Designing a minibinder for the exodeoxyribonuclease 7 small subunit

The target is the small subunit of exodeoxyribonuclease 7 from the Parcubacteria group, and the sequence used may cover just one domain. The binding site runs along its helices, mixing hydrophobic side chains with charged and polar ones.

Target sequence: MNQEKQTIEQSLKRLEKIVEELNARDVDVEEGLKKFKEGVELVKICRNRLGEAENEFKKLQAELTVDSNKEYVDNEV

The starting design is a helical minibinder of 70 residues: MSERERAAEELLRILEEEIVRRGARMVRRILRRRPDAFDAAIRVLLRLLGMGSPRIARLIRRRVRRELAQ

The two are predicted to dock like this:
């Protein structure tokens, strides 16, 4: 599996799965703690990915602001 | 129901709220420069986040609309 494809949606789905797994009967304490720690790590990964997306938006905004005001033309015939 | 399940449910709620809050902030930043680009900004955001979830998209839209109406 390609680690470069960790998306926020993938992390949400894995966390949802962890909740389901912890709902299973007779999950022993050590196994449950491992699953919860994985959940905490998923939150950290998502926060990092959100930061990367925010930085990408800032780059796009800065480029558009410097070059031109594009409110222009396109609302016409 | 176990304490671990409850704690994991809380992690999920925290993460979803953070995604919605930060997503709405990103959209509002675009709308400051392009006020009529609401739907396009949401679509771009969801692609950058790799998300296809209609529920998260709706939550982000709702939050942006609420914050703009202040």
């Amino acid at each position: 599996m390609n680690q470069e494809k960790q998306t926020i949606e993938q992390s949400l789905k894995r966390l949802e799965k962890i909740v389901e797994e912890l709902n299973a009967r007779d999950v022993d304490v050590e196994e449950g703690l491992k699953k919860f720690k994985e959940g905490v790590e998923l939150v950290k990964i998502c926060r990092n990915r959100l930061g990367e997306a925010e930085n990408e938006f800032k780059k796009l905004q800065a480029e558009l602001t410097v070059d031109s005001n594009k409110e222009y033309v396109d609302n016409e015939v | 129901m176990s304490e671990r399940e409850r704690a994991a449910e809380e992690l999920l709620r925290i993460l979803e709220e953070e995604i919605v809050r930060r997503g709405a902030r990103m959209v509002r930043r675009i709308l400051r420069r392009r006020p009529d680009a609401f739907d396009a900004a949401i679509r771009v955001l969801l692609r950058l986040l790799g998300m296809g979830s209609p529920r998260i998209a709706r939550l982000i839209r709702r939050r942006v609309r609420r914050e703009l109406a202040q």

All structures and outcomes here are computed, and none has been tested by experiment. Each round makes a mutation in the incumbent, the best design so far, and compares the two.

Round 1. What does M26→V do in the binder's first helix?

Prediction: The calculation strongly disfavors it. Binder M26 lies against target E54 and F57, whereas the valine variant has no reliable placement on the target. A short, branched side chain may be unable to fill the space that flexible methionine occupies.

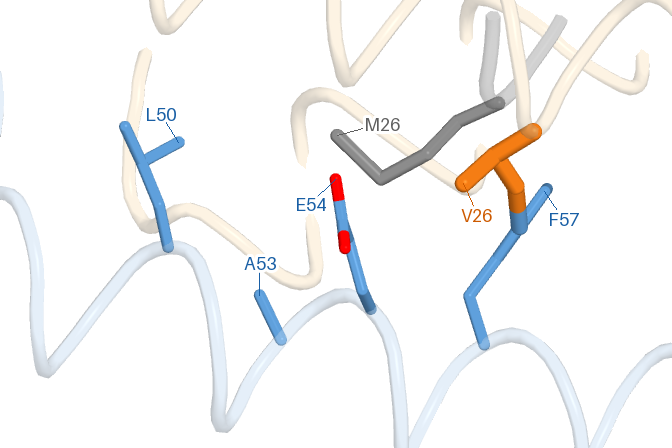
M26→V beside target L50, A53, E54 and F57, with the old side chain gray, the new one orange and the target's residues blue. Only one of the repeated predictions is pictured each time, with dashes for its possible hydrogen bonds; the text counts only contacts that most of the models share.

Round 2. How does E5→I fare near the start of that helix?

Prediction: It is disfavored. Isoleucine touches target L22 and N23 just as glutamate does, and the binder even adds contacts with target F36, Q61 and T65. Those gains do not explain the decline. Possibly a purely hydrophobic group is a poor neighbor for the amide of N23.

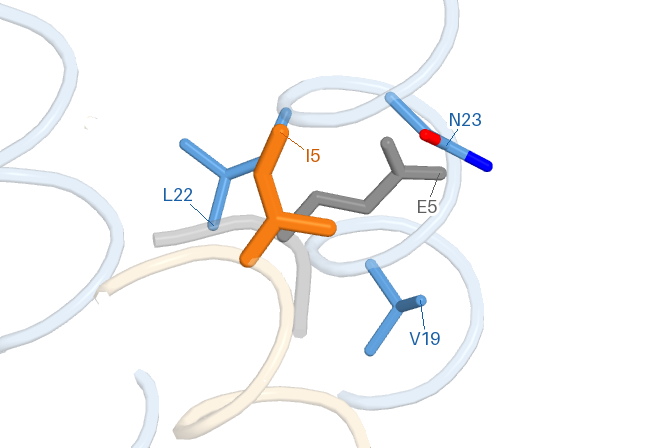
E5→I with target V19, L22 and N23.

Round 3. What about R33→Q, at the far end of the first helix?

Prediction: The calculation is indifferent. Arginine only grazes target T65 and E71, and glutamine only grazes Q61 and T65. The positive charge seems to matter little at this edge of the site.

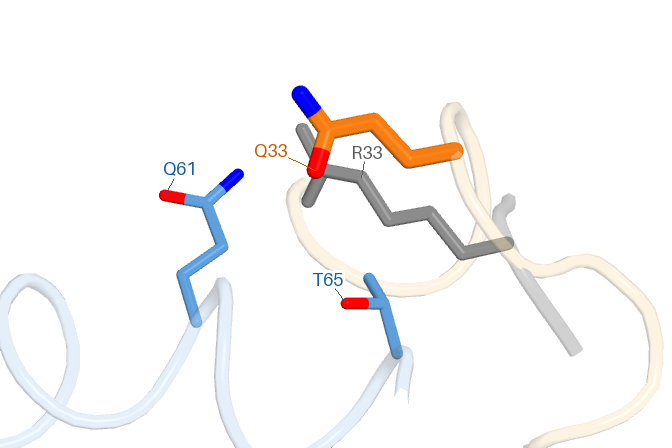
R33→Q with target Q61 and T65.

Round 4. How does M51→K play out in the loop after the binder's second helix?

Prediction: This mutation is disfavored. Methionine brushes target I8, E9 and L12, while lysine brushes only E9, and the backbone hydrogen bond from binder G52 to target E9 disappears. Lysine forms no salt bridge in return, and its charge may sit poorly beside I8 and L12.

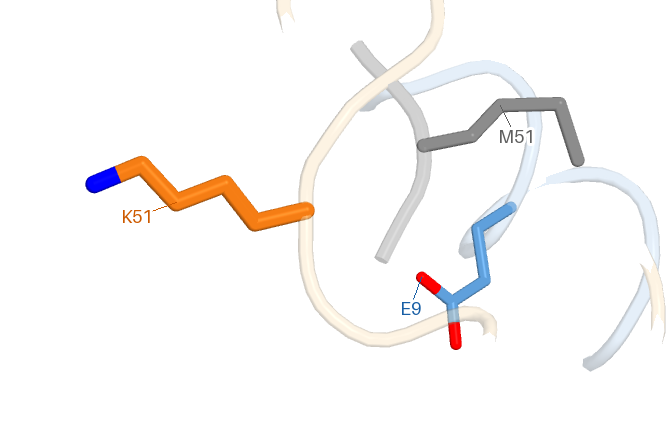
M51→K near target E9, with the old binder superimposed on the new pose.

Round 5. And M51→R in the same loop?

Prediction: The calculation disfavors arginine too. It also keeps only a light touch on target E9, though this time the hydrogen bond from binder G52 is not lost. The common thread is the lost contact with target I8 and L12, suggesting that hydrophobic character matters more here than a charge opposite to E9.

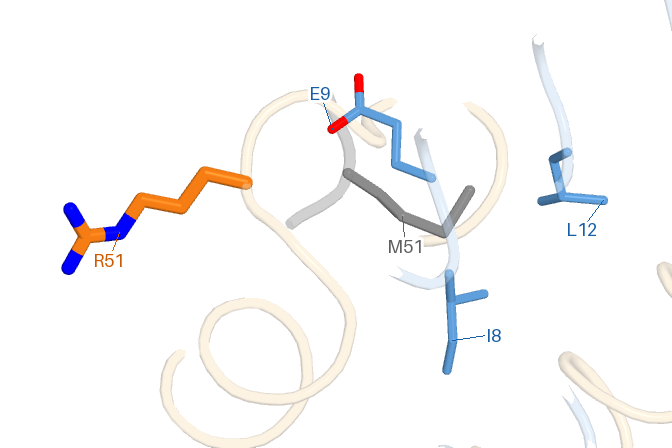
M51→R with target I8, E9 and L12.

Round 6. What follows from E5→Q in the first helix?

Prediction: It is favored, and the variant becomes the incumbent. Glutamine retains the contacts with target L22 and N23 and adds a hydrogen bond to N23. Its neutral amide can both donate and accept hydrogen bonds, which plausibly explains why it suits a spot where isoleucine does not.

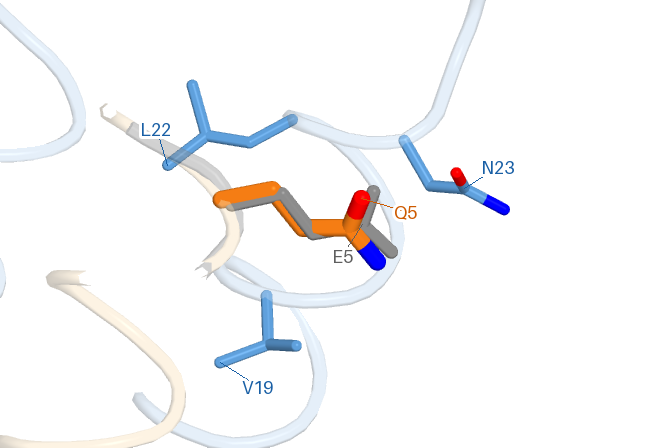
E5→Q with target V19, L22 and N23.

Round 7. What happens with E16→D, midway along the first helix?

Prediction: It is disfavored by a wide margin. Binder E16 sits near the like charge of target E16, and the shorter aspartate has no lasting target contact. Any relief comes with losses: binder R55 gives up its salt bridge to target E16, and binder R4 leaves target G32. Aspartate's lower helix propensity may unsettle the main binding helix.

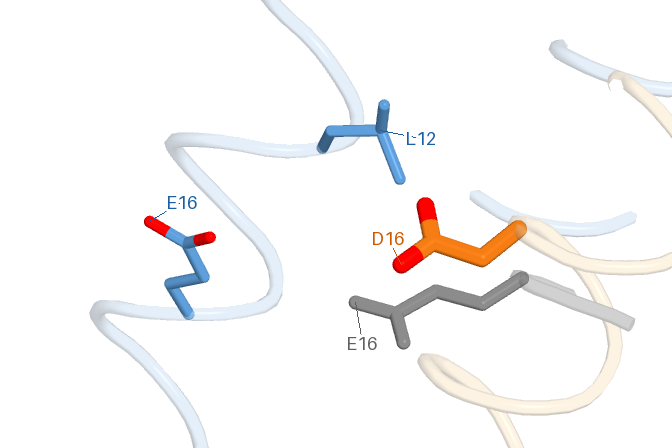
Binder E16→D with target L12 and E16.

Round 8. How is M26→A received?

Prediction: The calculation disfavors it, though less severely than valine. Methionine covers target A53, E54 and F57, but alanine reaches only F57. Binder R22 gains contact with E54, apparently without making up the loss. Alanine suits helices better than valine, which may account for the milder penalty.

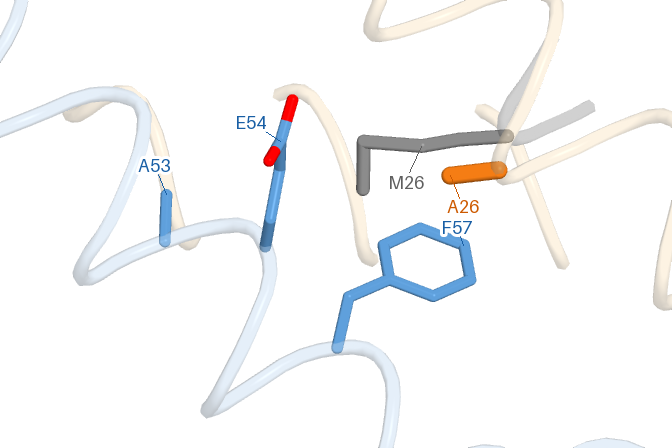
M26→A with target A53, E54 and F57.

Round 9. What is the effect of R4→V, near the binder's N-terminus?

Prediction: Valine is favored and joins Q5 in the incumbent. Arginine rests on target G32 and L33, whereas valine settles against L22 and F36. Binder M1 also picks up target V27, while binder E9 lets go of target V19. A compact nonpolar group probably matches this hydrophobic patch better than a long charged one.

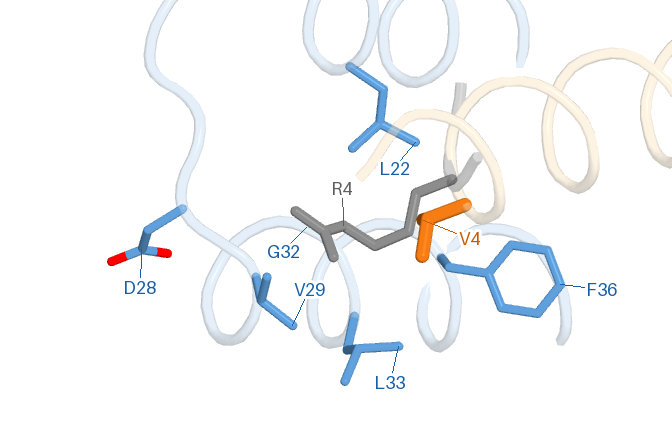
R4→V with target L22, G32, L33 and F36.

Round 10. Where does I19→G, in the middle of the first helix, lead?

Prediction: The result is heavily disfavored. Isoleucine spans target I8 and L50, and with glycine the complex cannot be modelled with confidence. Removing the side chain likely leaves a hole in the interface and loosens the helix as well.

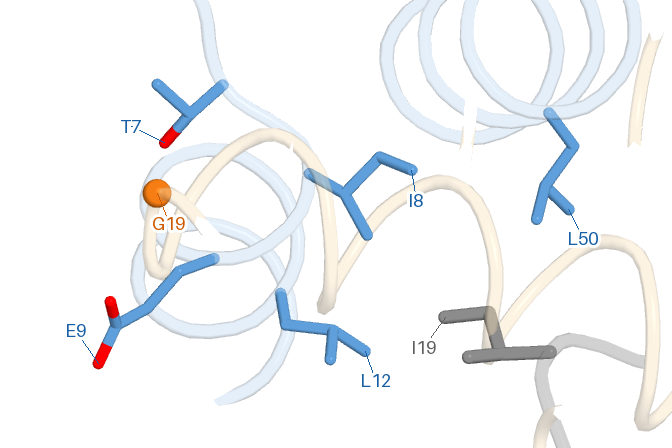
I19→G with target I8, L12 and L50, the variant superimposed on the earlier design's pose.

Round 11. What does E18→A bring, one position away?

Prediction: The calculation comes down strongly against it. Glutamate lies along target R47 and forms a salt bridge with it, while alanine merely skims target L50. Binder R33 also loses a hydrogen bond to target T65, and binder R29 comes near the like charge of target K58. Losing R47 is the most direct explanation.

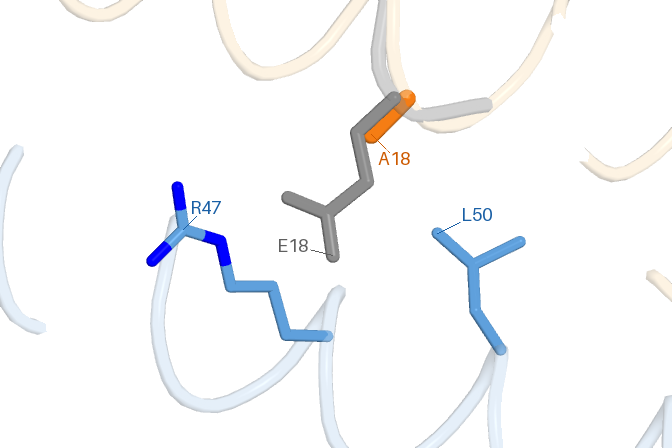
E18→A with target R47 and L50.

Round 12. How about E3→A, at the start of the first helix?

Prediction: It is neither favored nor disfavored, and the incumbent stays. Neither side chain holds a contact with the target. The hydrogen bond from binder R33 to target T65 vanishes here too, so that bond appears to count for little.

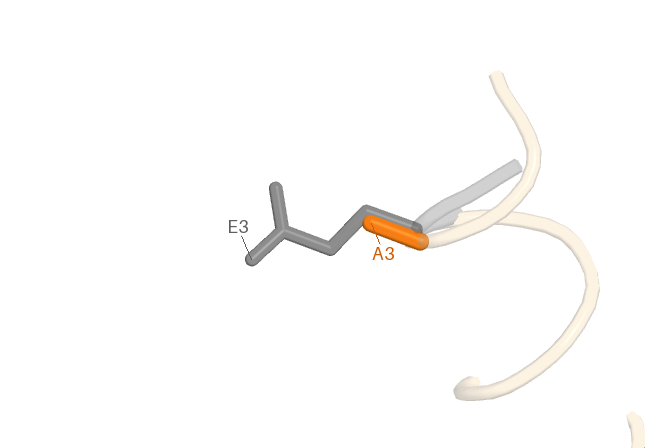
E3→A, with no target residue close enough to be drawn.

Round 13. What comes of L48→M in the second helix?

Prediction: The calculation sees little difference, so leucine remains. Both side chains meet target F57, and methionine also reaches E56. Either hydrophobic group seems adequate beside the aromatic ring.

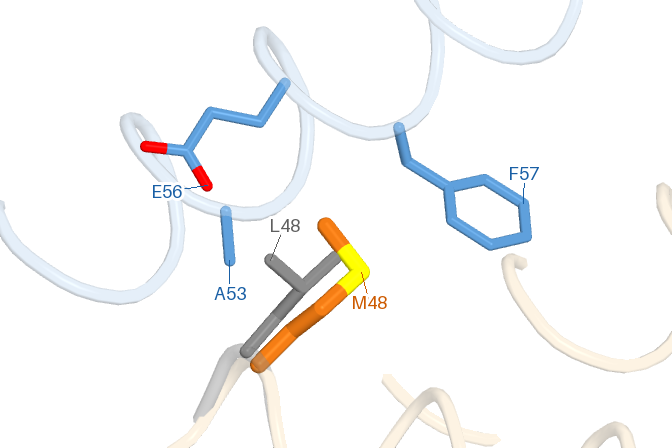
L48→M with target A53, E56 and F57.

Round 14. How does M26→L compare?

Prediction: Leucine is disfavored, although it keeps methionine's contacts with target E54 and F57. Elsewhere the binder gains contacts with target V19 and Q61, loses the hydrogen bond to T65, and brings its R29 near target K58. Together with valine and alanine, this suggests that the position needs methionine's long, unbranched shape as well as its hydrophobicity.

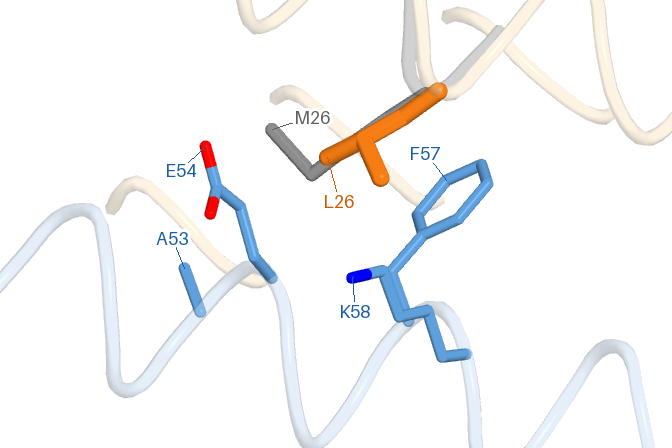
M26→L with target A53, E54, F57 and K58.

Round 15. What does L45→A do in the second helix?

Prediction: The calculation favors it, and A45 is carried forward. Leucine touches target F57, but alanine has no sustained target contact, and binder V44 leaves F57 as well. Meanwhile binder R29 gains F57 and binder R22 packs against target E54. Less bulk on the second helix may let the first sit more snugly.

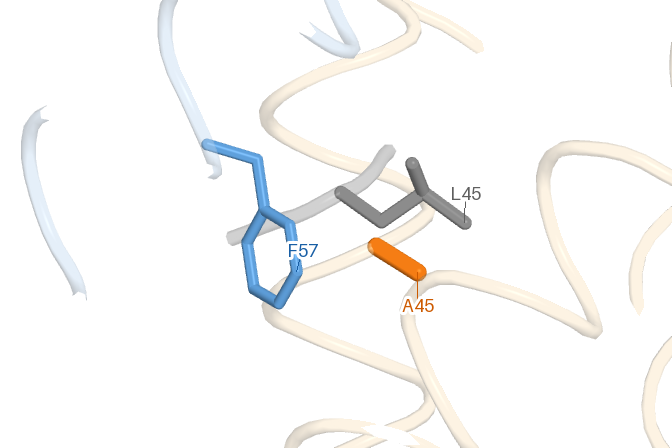
L45→A with target F57.

Round 16. What is the outcome of E18→H?

Prediction: Histidine is disfavored, though less than alanine. It still lies against target R47 but forms no salt bridge, and the hydrogen bond from binder R33 to target T65 is lost. The order of glutamate, histidine, then alanine suggests that both packing and charge pairing contribute.

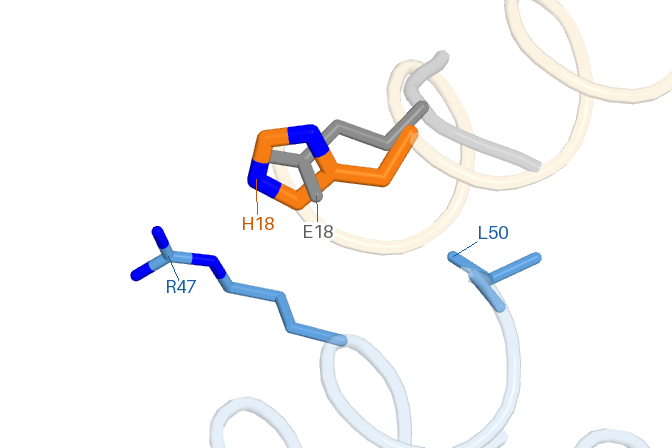
E18→H with target R47 and L50.

The best design overall carries R4→V + E5→Q + L45→A. The calculation strongly favors it over the start and models its interface with confidence, although the hydrogen bond from binder Q5 to target N23 is not among its final contacts.

Final sequence: MSEVQRAAEELLRILEEEIVRRGARMVRRILRRRPDAFDAAIRVALRLLGMGSPRIARLIRRRVRRELAQ

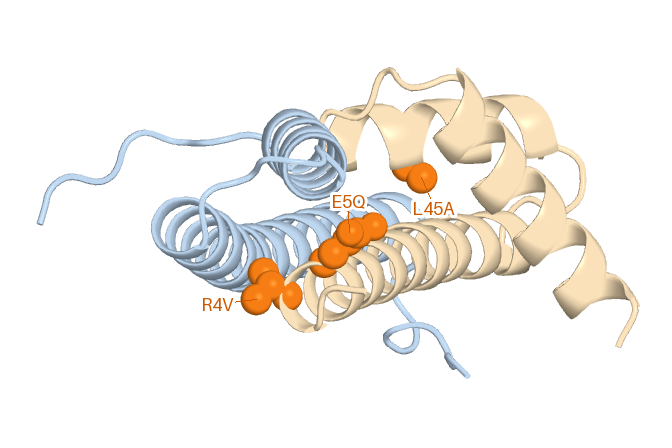
The whole final complex, with the target pale blue, the binder pale orange and the side chains that differ from the start as orange spheres.

For this target, the predictions favor a long helix with a hydrophobic face. Binder V4 supplies a compact nonpolar group for target L22 and F36, I19 supplies bulk for target I8, L12 and L50, and M26 supplies flexible reach toward target F57. Binder A7, L11, L12 and L15 complete that face in the model, but go untested.

Around it, the predictions favor glutamate at binder 18 for target R47, glutamine at 5 near target N23, a small residue at 45 and methionine at 51. The modelled interface also includes salt bridges from binder R22 to target E54 and from binder R55 to target E16, plus hydrogen bonds from the loop backbone to target E9. Binder positions 3, 33 and 48 tolerate the changes tried. The predictions advise against glycine at binder 19, aspartate at 16, isoleucine at 5, short or branched residues at 26, positive charge at 51 and loss of the acid at 18.